A phenylalanine sits on a strand of a bacterial ketosteroid isomerase-like protein, in the middle of a site that runs from a glutamate-bearing stretch of that strand across to a neighboring helix. Here a 76-residue helical minibinder is edited against that site. Nobody has measured binding: every structure and outcome below comes from a prediction model.

The target: MSQQQNIAIAQRLLEGIGSGRSPEDIAALCATDLRFEIQGDAGVLPWIGHRVGRAALADFIREIRLRTESIAFEVEDIVTSDTRAAIIGALKTRIKATDKVIDCQFAIILTLADGLIARFQMLEDSFAVSKAAGIIPVATFER

The starting binder: NRFMLMVYQILFVLGSNPGKEAREFVRRLLRKIRRGAKDAESRRQAREAIRYLLSQLKKNGFSKKIIREVRRKARE

In silico complex, binder last:
Amino acid sequence: MSQQQNIAIAQRLLEGIGSGRSPEDIAALCATDLRFEIQGDAGVLPWIGHRVGRAALADFIREIRLRTESIAFEVEDIVTSDTRAAIIGALKTRIKATDKVIDCQFAIILTLADGLIARFQMLEDSFAVSKAAGIIPVATFER
Amino acid sequence: NRFMLMVYQILFVLGSNPGKEAREFVRRLLRKIRRGAKDAESRRQAREAIRYLLSQLKKNGFSKKIIREVRRKARE
Repeated sequence: MSQQQNIAIAQRLLEGIGSGRSPEDIAALCATDLRFEIQGDAGVLPWIGHRVGRAALADFIREIRLRTESIAFEVEDIVTSDTRAAIIGALKTRIKATDKVIDCQFAIILTLADGLIARFQMLEDSFAVSKAAGIIPVATFER
Repeated sequence: NRFMLMVYQILFVLGSNPGKEAREFVRRLLRKIRRGAKDAESRRQAREAIRYLLSQLKKNGFSKKIIREVRRKARE
């Protein structure tokens, strides 16, 4: 895959999410056996964890639209290789249930195969996510 | 088109049921598009990006008030 094609696929993902397309239409950018991963504290939010299938992306989009409001979404760069695209930036996202804000940097790392997204991985500040979700241990850092 | 990434960011934030803080973010990005449109080619690209943004806002059922505000801020 050319790097220009990989940039275009990343941009189509962002366009689909931003334009309010149905989650299923956006998930069609993915392979049917998509590997989907958003790392964090298990059980904190419904999309945290590892899943297989393009429905995982559709569910993620549906759930963030239902449970959150985006206050800011800044894409600082899209970095590509022959098989990857990484969307790098910063976000501010309000959790509706708690009225608290996730304010952090993020990377969305896509692995591309045959013109489709084969792996979707989102990395962000999982502590900020847990804190905003209202599941906050009062513990101090011990390590 | 060098401005389309900012258009996608604007669409994502506005589509998330925007409040005052989200609209301030959008205003900042529209200003960045205008500041980046310094020569004939970048001005053409900026106009194309804004037309696309406005068409998507209409397609997605945003109020005429929001669409007019976006158009006004993009024009300056």

The binder's first helix lies across the target's helix, around Leu14 and Glu15, and its strand, from Ser70 to Val75. The second helix meets the same strand near the target's Phe73. Every edit is to the binder, and each round is compared with the baseline, the best design so far.

Q: What do Asn17Asp and Glu21Phe do?

A: Predicted affinity decreases, so the baseline stays. Binder position 17, in a loop, only grazes the target's Glu69 before and after, and Phe21 rests on the target's Ile71 as the glutamate did. The binder's Phe12 and Ser16 lose some packing. An aspartate near a glutamate may be unwelcome, but neither edit is tested alone.

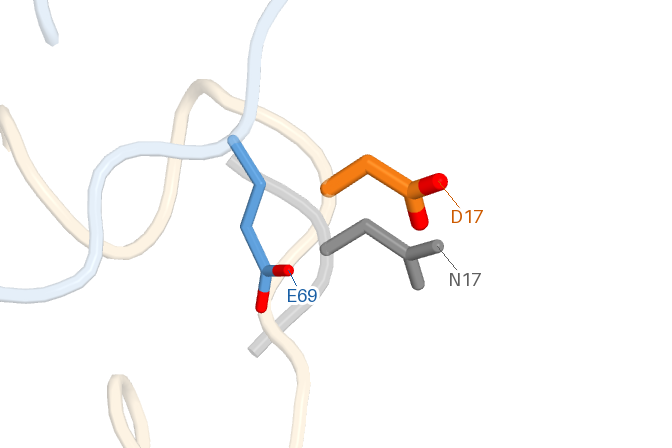
Asn17Asp near the target's Glu69, with the old side chain gray, the new one orange and target residues blue. Each close-up shows one of several predicted models, with close polar atoms joined by dashes; the description keeps to bonds found in a majority of the models.

Q: How about Tyr8Ser, Leu11Val and Asn17Ser?

A: Predicted binding is reduced, and the edits are dropped. In the first helix, Tyr8 covers the target's Gln11, Leu14 and Glu15, whereas serine offers just a hydrogen bond to Glu15. Binder position 11 shifts from the target's Gly18 to Glu15, and position 17 stays marginal. Losing the broad ring is a plausible cost.

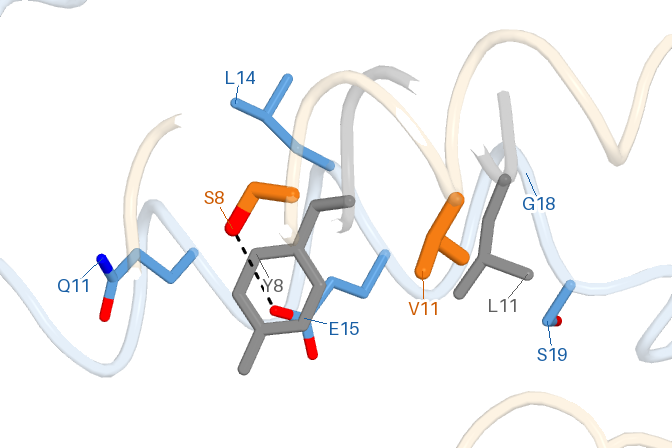
Tyr8Ser and Leu11Val with the target's Gln11, Leu14, Glu15, Gly18 and Ser19.

Q: What happens with Lys73Met?

A: Predicted affinity increases, making this the new baseline. Neither side chain, in the binder's fourth helix, keeps any contact with the target, and the binder's Phe12 even slips off the target's Gly18. The contacts don't explain the gain.

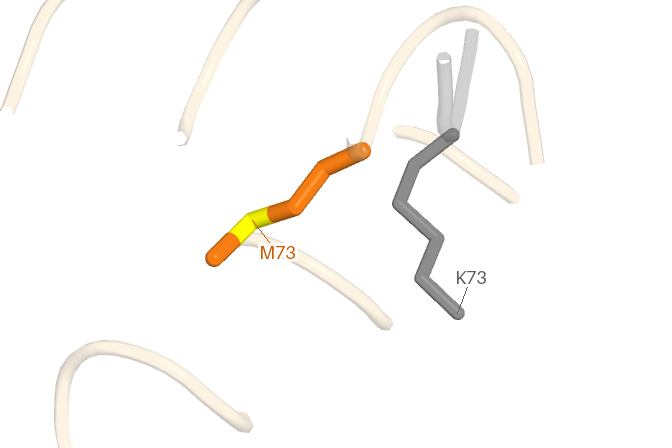
Lys73Met, with no target residue close enough to draw.

Q: And Gln9Ile, Leu11Arg and Asn17Gln?

A: Predicted affinity is far lower, and the baseline holds. The model cannot place this variant reliably. The binder's Gln9 normally lies along the target's Phe73, Glu74 and Val75 and hydrogen-bonds to the Val75 backbone, which an isoleucine side chain cannot do. Arginine also puts a charge where Leu11 meets the target's Gly18. Either could matter, as could the longer loop residue at 17.

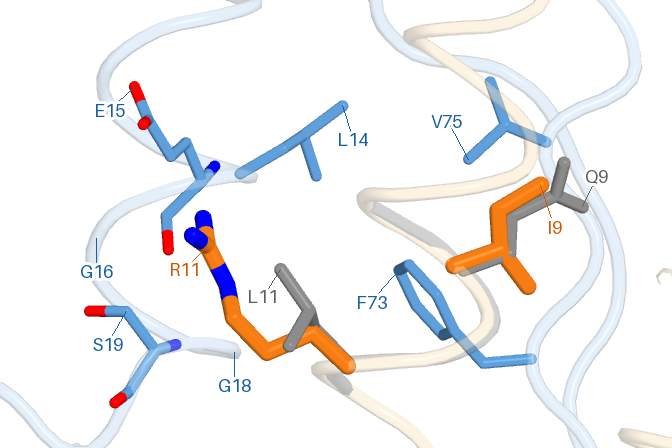
Gln9Ile and Leu11Arg laid onto the baseline's pose, with target residues including Gly18, Phe73 and Val75.

Q: What comes of Leu11Asn, Glu21Ala and Phe25Arg?

A: Predicted binding is sharply reduced, so none is kept. Again there is no trustworthy pose. The edits remove a leucine from the target's Gly18, a salt bridge to its Arg94, and an aromatic ring from its Ala72, Phe73 and Glu74. The damage can't be pinned on any one.

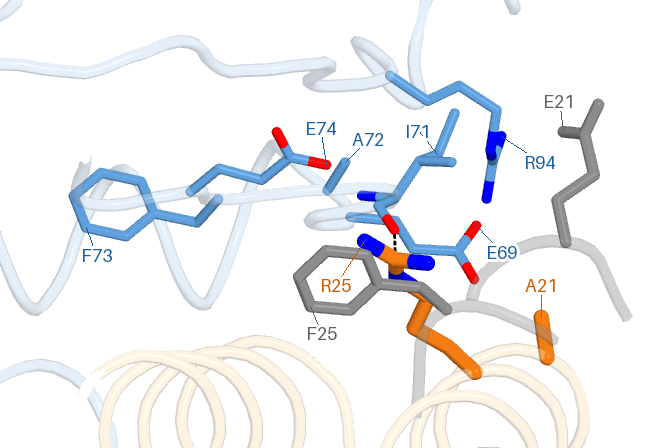
Phe25Arg and Glu21Ala with target residues including Ile71, Phe73, Glu74 and Arg94.

Q: What about Gln9Glu alone?

A: Predicted affinity is lower, and glutamine stays. Glutamate touches the same strand residues and still registers a hydrogen bond to the target's Val75 backbone. But it brings negative charge beside the target's Glu74 and, once ionized, has no side-chain hydrogen to donate, which may explain the drop. Elsewhere, the binder gains hydrogen bonds to the target's Thr68 and Ser70 while its Leu11, Phe12 and Ser16 lose packing.

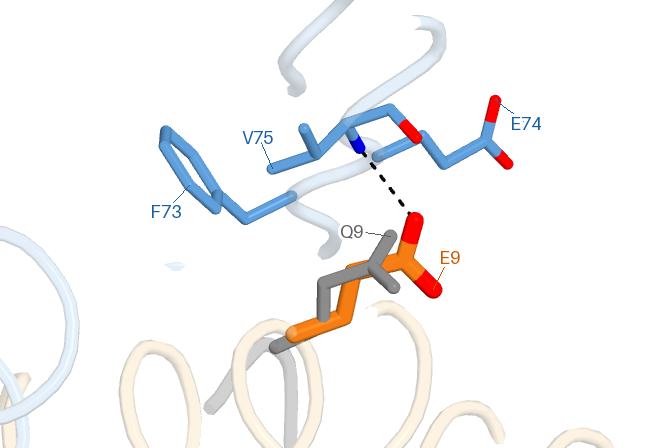
Gln9Glu beside the target's Phe73, Glu74 and Val75.

Q: How do Val26Ala, Leu29Met and Glu69Ala fare?

A: Predicted affinity increases greatly, and all three join the baseline. None of these positions, in the second and fourth helices, touches the target consistently in this comparison. Yet the binder's Asn17 now hydrogen-bonds to the target's Glu69, and its Lys32 forms a salt bridge with the target's Glu74, while its Tyr8, Ala22 and Tyr52 give up some contact. The helices may be settling differently, though no single edit can take the credit.

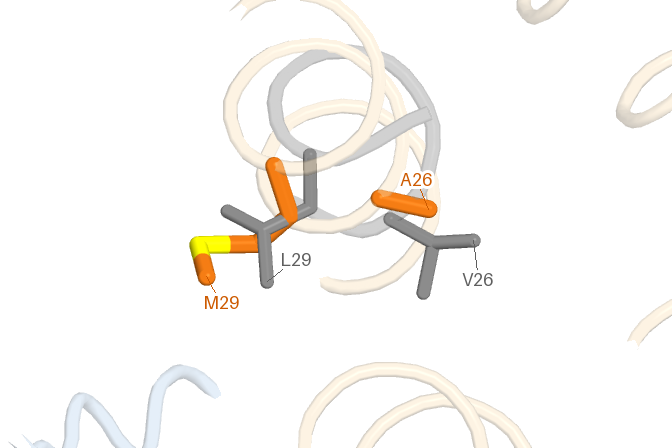
Leu29Met and Val26Ala, with no target residue close enough to draw.

Q: What does Phe25Tyr do?

A: Predicted affinity decreases steeply, so phenylalanine remains. The ring, on the second helix, still meets the target's Ala72 and Glu74, but packing against its Phe73 gives way to a hydrogen bond with that residue's backbone. This spot seems to prefer a snug nonpolar ring to an extra polar bond.

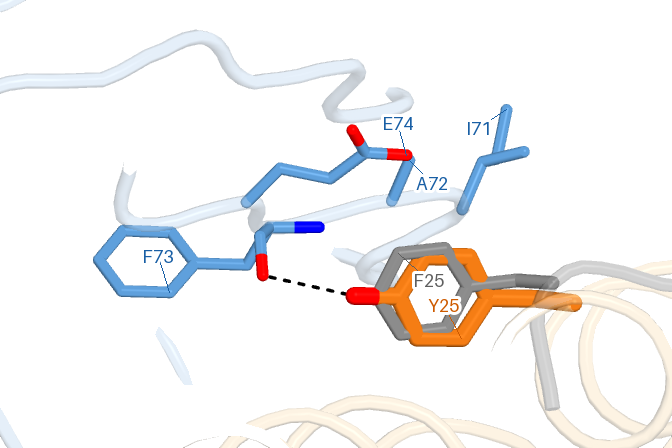
Phe25Tyr with the target's Ile71, Ala72, Phe73 and Glu74.

Q: What about Met4Arg, Asp39Thr and Ser55Arg?

A: Predicted binding is essentially unchanged, and the baseline stands. These positions, in the first helix, a loop and the third helix, have no lasting contact with the target, and the new arginines find no partner there.

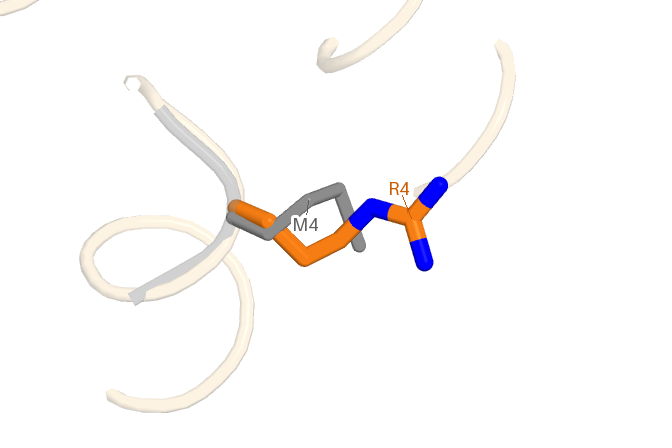
Met4Arg, with no target residue close enough to draw.

Q: And Leu5Val, Gly15Asn and Ser42Gly?

A: Predicted binding is improved, and the trio is carried forward. The binder's Val5 keeps the leucine's contact with the target's Val75 and exchanges Ile78 for Gln11. Further along the first helix, Asn15 hydrogen-bonds to the backbone of the target's Gly18, which the binder's glycine did not engage. Binder position 42 stays out of contact. The new bond is a reasonable explanation, but it isn't isolated.

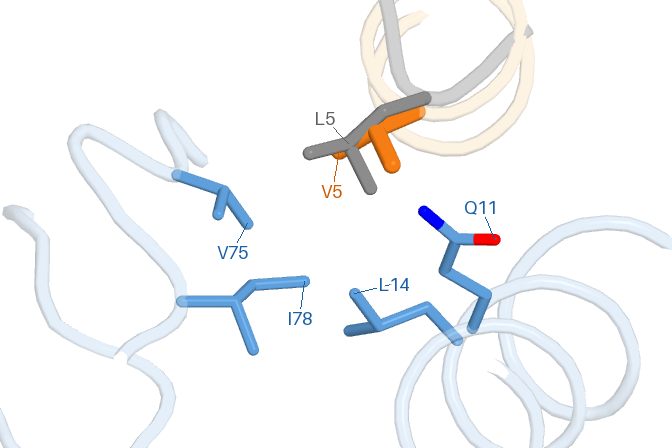
Leu5Val with the target's Gln11, Leu14, Val75 and Ile78.

Q: What happens with Phe12Ile?

A: Predicted affinity is about the same, and the baseline keeps phenylalanine. Isoleucine, in the middle of the first helix, still reaches the target's Ile17, Gly18 and Phe73, though not Ser70. The binder's Tyr8 and Tyr52 regain contacts with the target's helix. Hydrophobic bulk appears to matter more here than aromaticity.

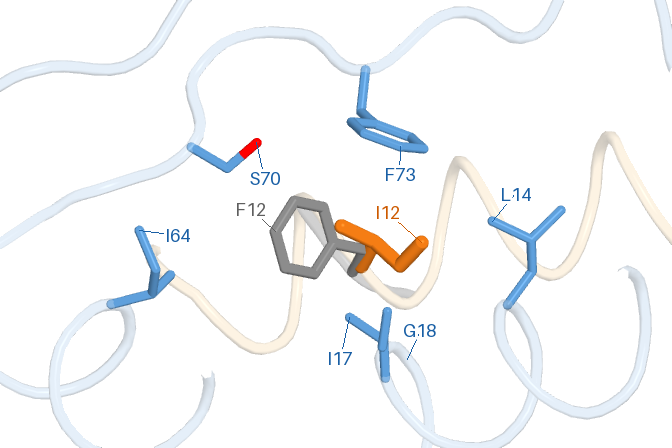
Phe12Ile with target residues including Ile17, Gly18, Ser70 and Phe73.

Q: How about Met6Ile and Ala22Gly?

A: Predicted affinity is higher, and both enter the baseline. Neither position, in the first and second helices, holds a contact with the target. However, the binder's Phe12 now reaches the target's Ile64, and its Asn17 hydrogen-bonds to the target's Ser70 backbone, while Ser16 and Asn17 shed some packing. A subtle reseating of the binder could be responsible.

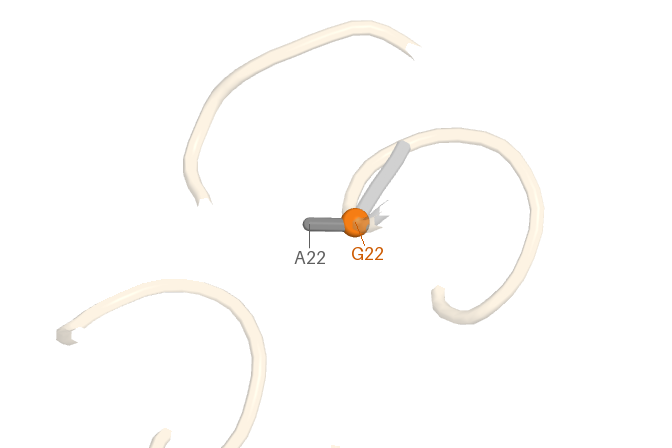
Ala22Gly, with no target residue close enough to draw.

Q: What comes of Met29Gln and Asp39Thr?

A: Predicted binding is effectively unchanged, so neither is adopted. In the current baseline, Met29 leans on the target's Glu74. Glutamine only brushes it, and the binder's Arg28 loses its salt bridge to that glutamate, while loop position 39 remains uninvolved. These contacts look dispensable here.

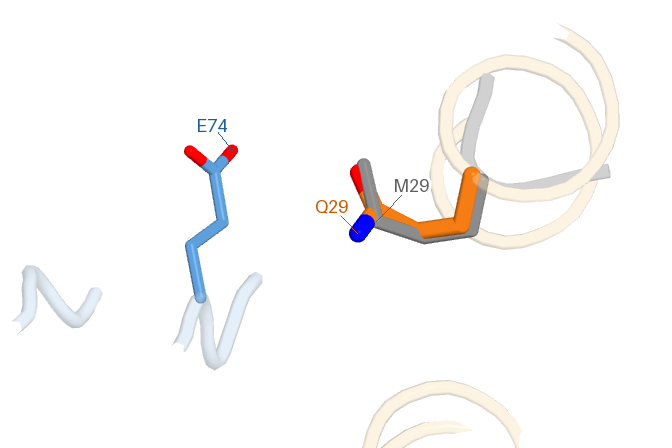
Met29Gln beside the target's Glu74.

Q: What do Ser16Tyr and Phe25Ile do?

A: Predicted affinity is much lower, and both are discarded. No dependable pose emerges. The binder's Ser16, at the end of the first helix, hydrogen-bonds to the target's Ser70 backbone, where a tyrosine may not fit. Isoleucine also removes the flat ring that lies on the target's strand. Their effects can't be separated.

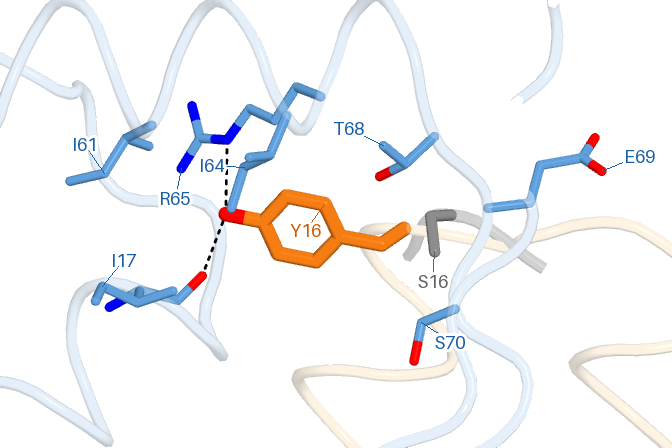
Ser16Tyr with target residues including Ile64, Thr68, Glu69 and Ser70.

Q: And Gly36Leu, Asp39Thr and Asn60Lys?

A: Predicted affinity holds roughly level, leaving the baseline in place. Binder positions 36 and 39 stay clear of the target. In the third helix, Asn60 skims the target's Gly20, whereas lysine hydrogen-bonds to its Ser19 backbone. The binder's Phe12 meanwhile leaves the target's Ile64, so a gain and a loss may cancel.

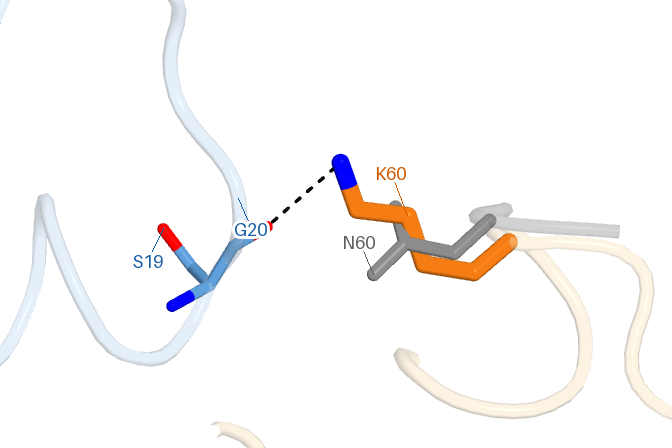
Asn60Lys near the target's Ser19 and Gly20.

Q: What about Tyr8Val?

A: Predicted binding is reduced, and tyrosine stays. Valine still touches the target's Leu14 and Glu15, but the binder's Val5 loses the target's Gln11 and its Phe12 loses Gly18. Together with the earlier serine variant, this suggests a large side chain helps seat the first helix.

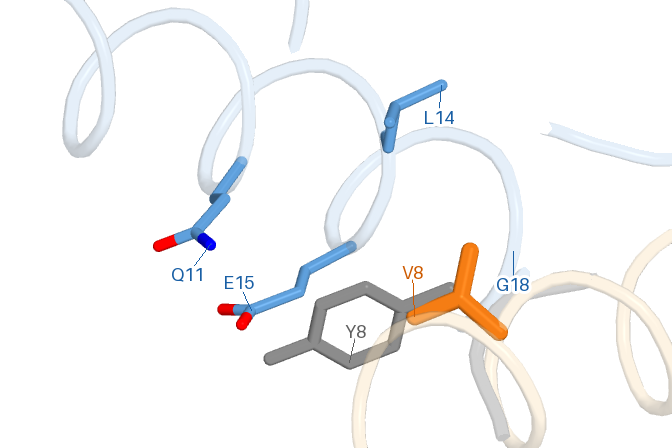
Tyr8Val with the target's Gln11, Leu14, Glu15 and Gly18.

Q: How does Phe25Met fare?

A: Predicted affinity decreases dramatically, and the edit is rejected. The model finds no convincing placement for the binder. Methionine is hydrophobic but flexible, and presumably cannot reproduce the ring's flat fit over the target's Ala72, Phe73 and Glu74. With the tyrosine result, this points to a need for phenylalanine's shape as well as its nonpolar character.

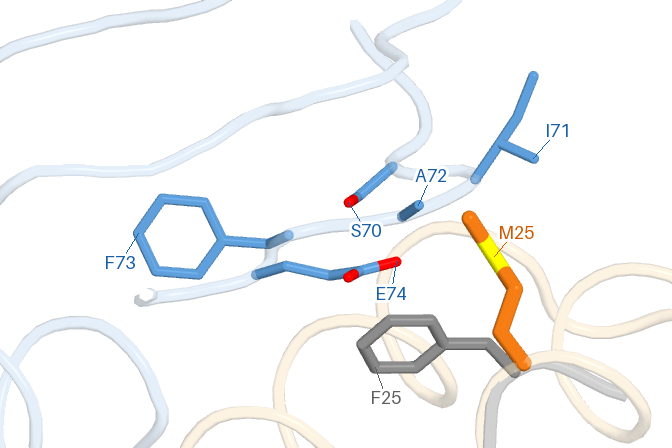
Phe25Met laid onto the baseline's pose, with the target's Ser70, Ile71, Ala72, Phe73 and Glu74.

The best design overall carries Leu5Val, Met6Ile, Gly15Asn, Ala22Gly, Val26Ala, Leu29Met, Ser42Gly, Glu69Ala and Lys73Met. Its predicted affinity is far higher than the starting binder's, and its interface is modelled with confidence.

Its sequence: NRFMVIVYQILFVLNSNPGKEGREFARRMLRKIRRGAKDAEGRRQAREAIRYLLSQLKKNGFSKKIIRAVRRMARE

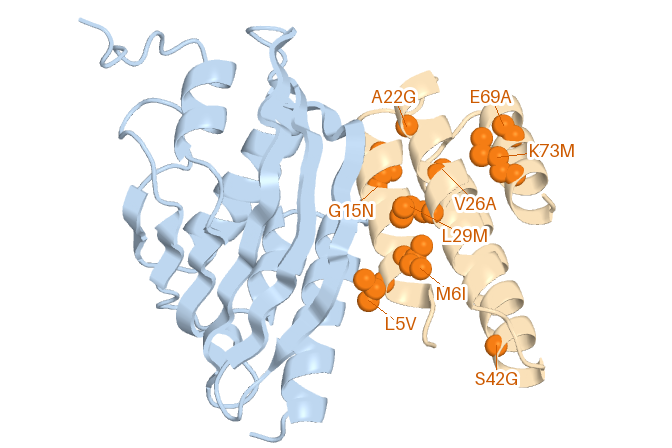
The final complex, with the target pale blue, the binder pale orange and side chains that differ from the start as orange spheres.

So what does this target want? The predictions favor phenylalanine at binder position 25, lying over the target's Ala72 to Glu74, and a neutral glutamine at 9, bonding to the target's Val75 backbone. They favor a large ring at 8 against the target's Leu14 and Glu15, and a hydrophobic residue at 12, either phenylalanine or isoleucine, against its Ile17 and Phe73.

Around that core, the best model uses the binder's Asn15, Ser16 and Asn17 to hydrogen-bond to the target's backbone at Gly18 and Ser70. Its Leu11 covers the target's Gly18 and its Glu21 pairs with the target's Arg94, although none of these is tested alone.

The predictions disfavor replacing the binder's Phe25, even with tyrosine, shrinking its Tyr8, or putting an acid at 9. An added hydrogen bond is no guarantee of higher predicted affinity, and positions outside the interface deserve attention, since several of the predicted gains come from edits there.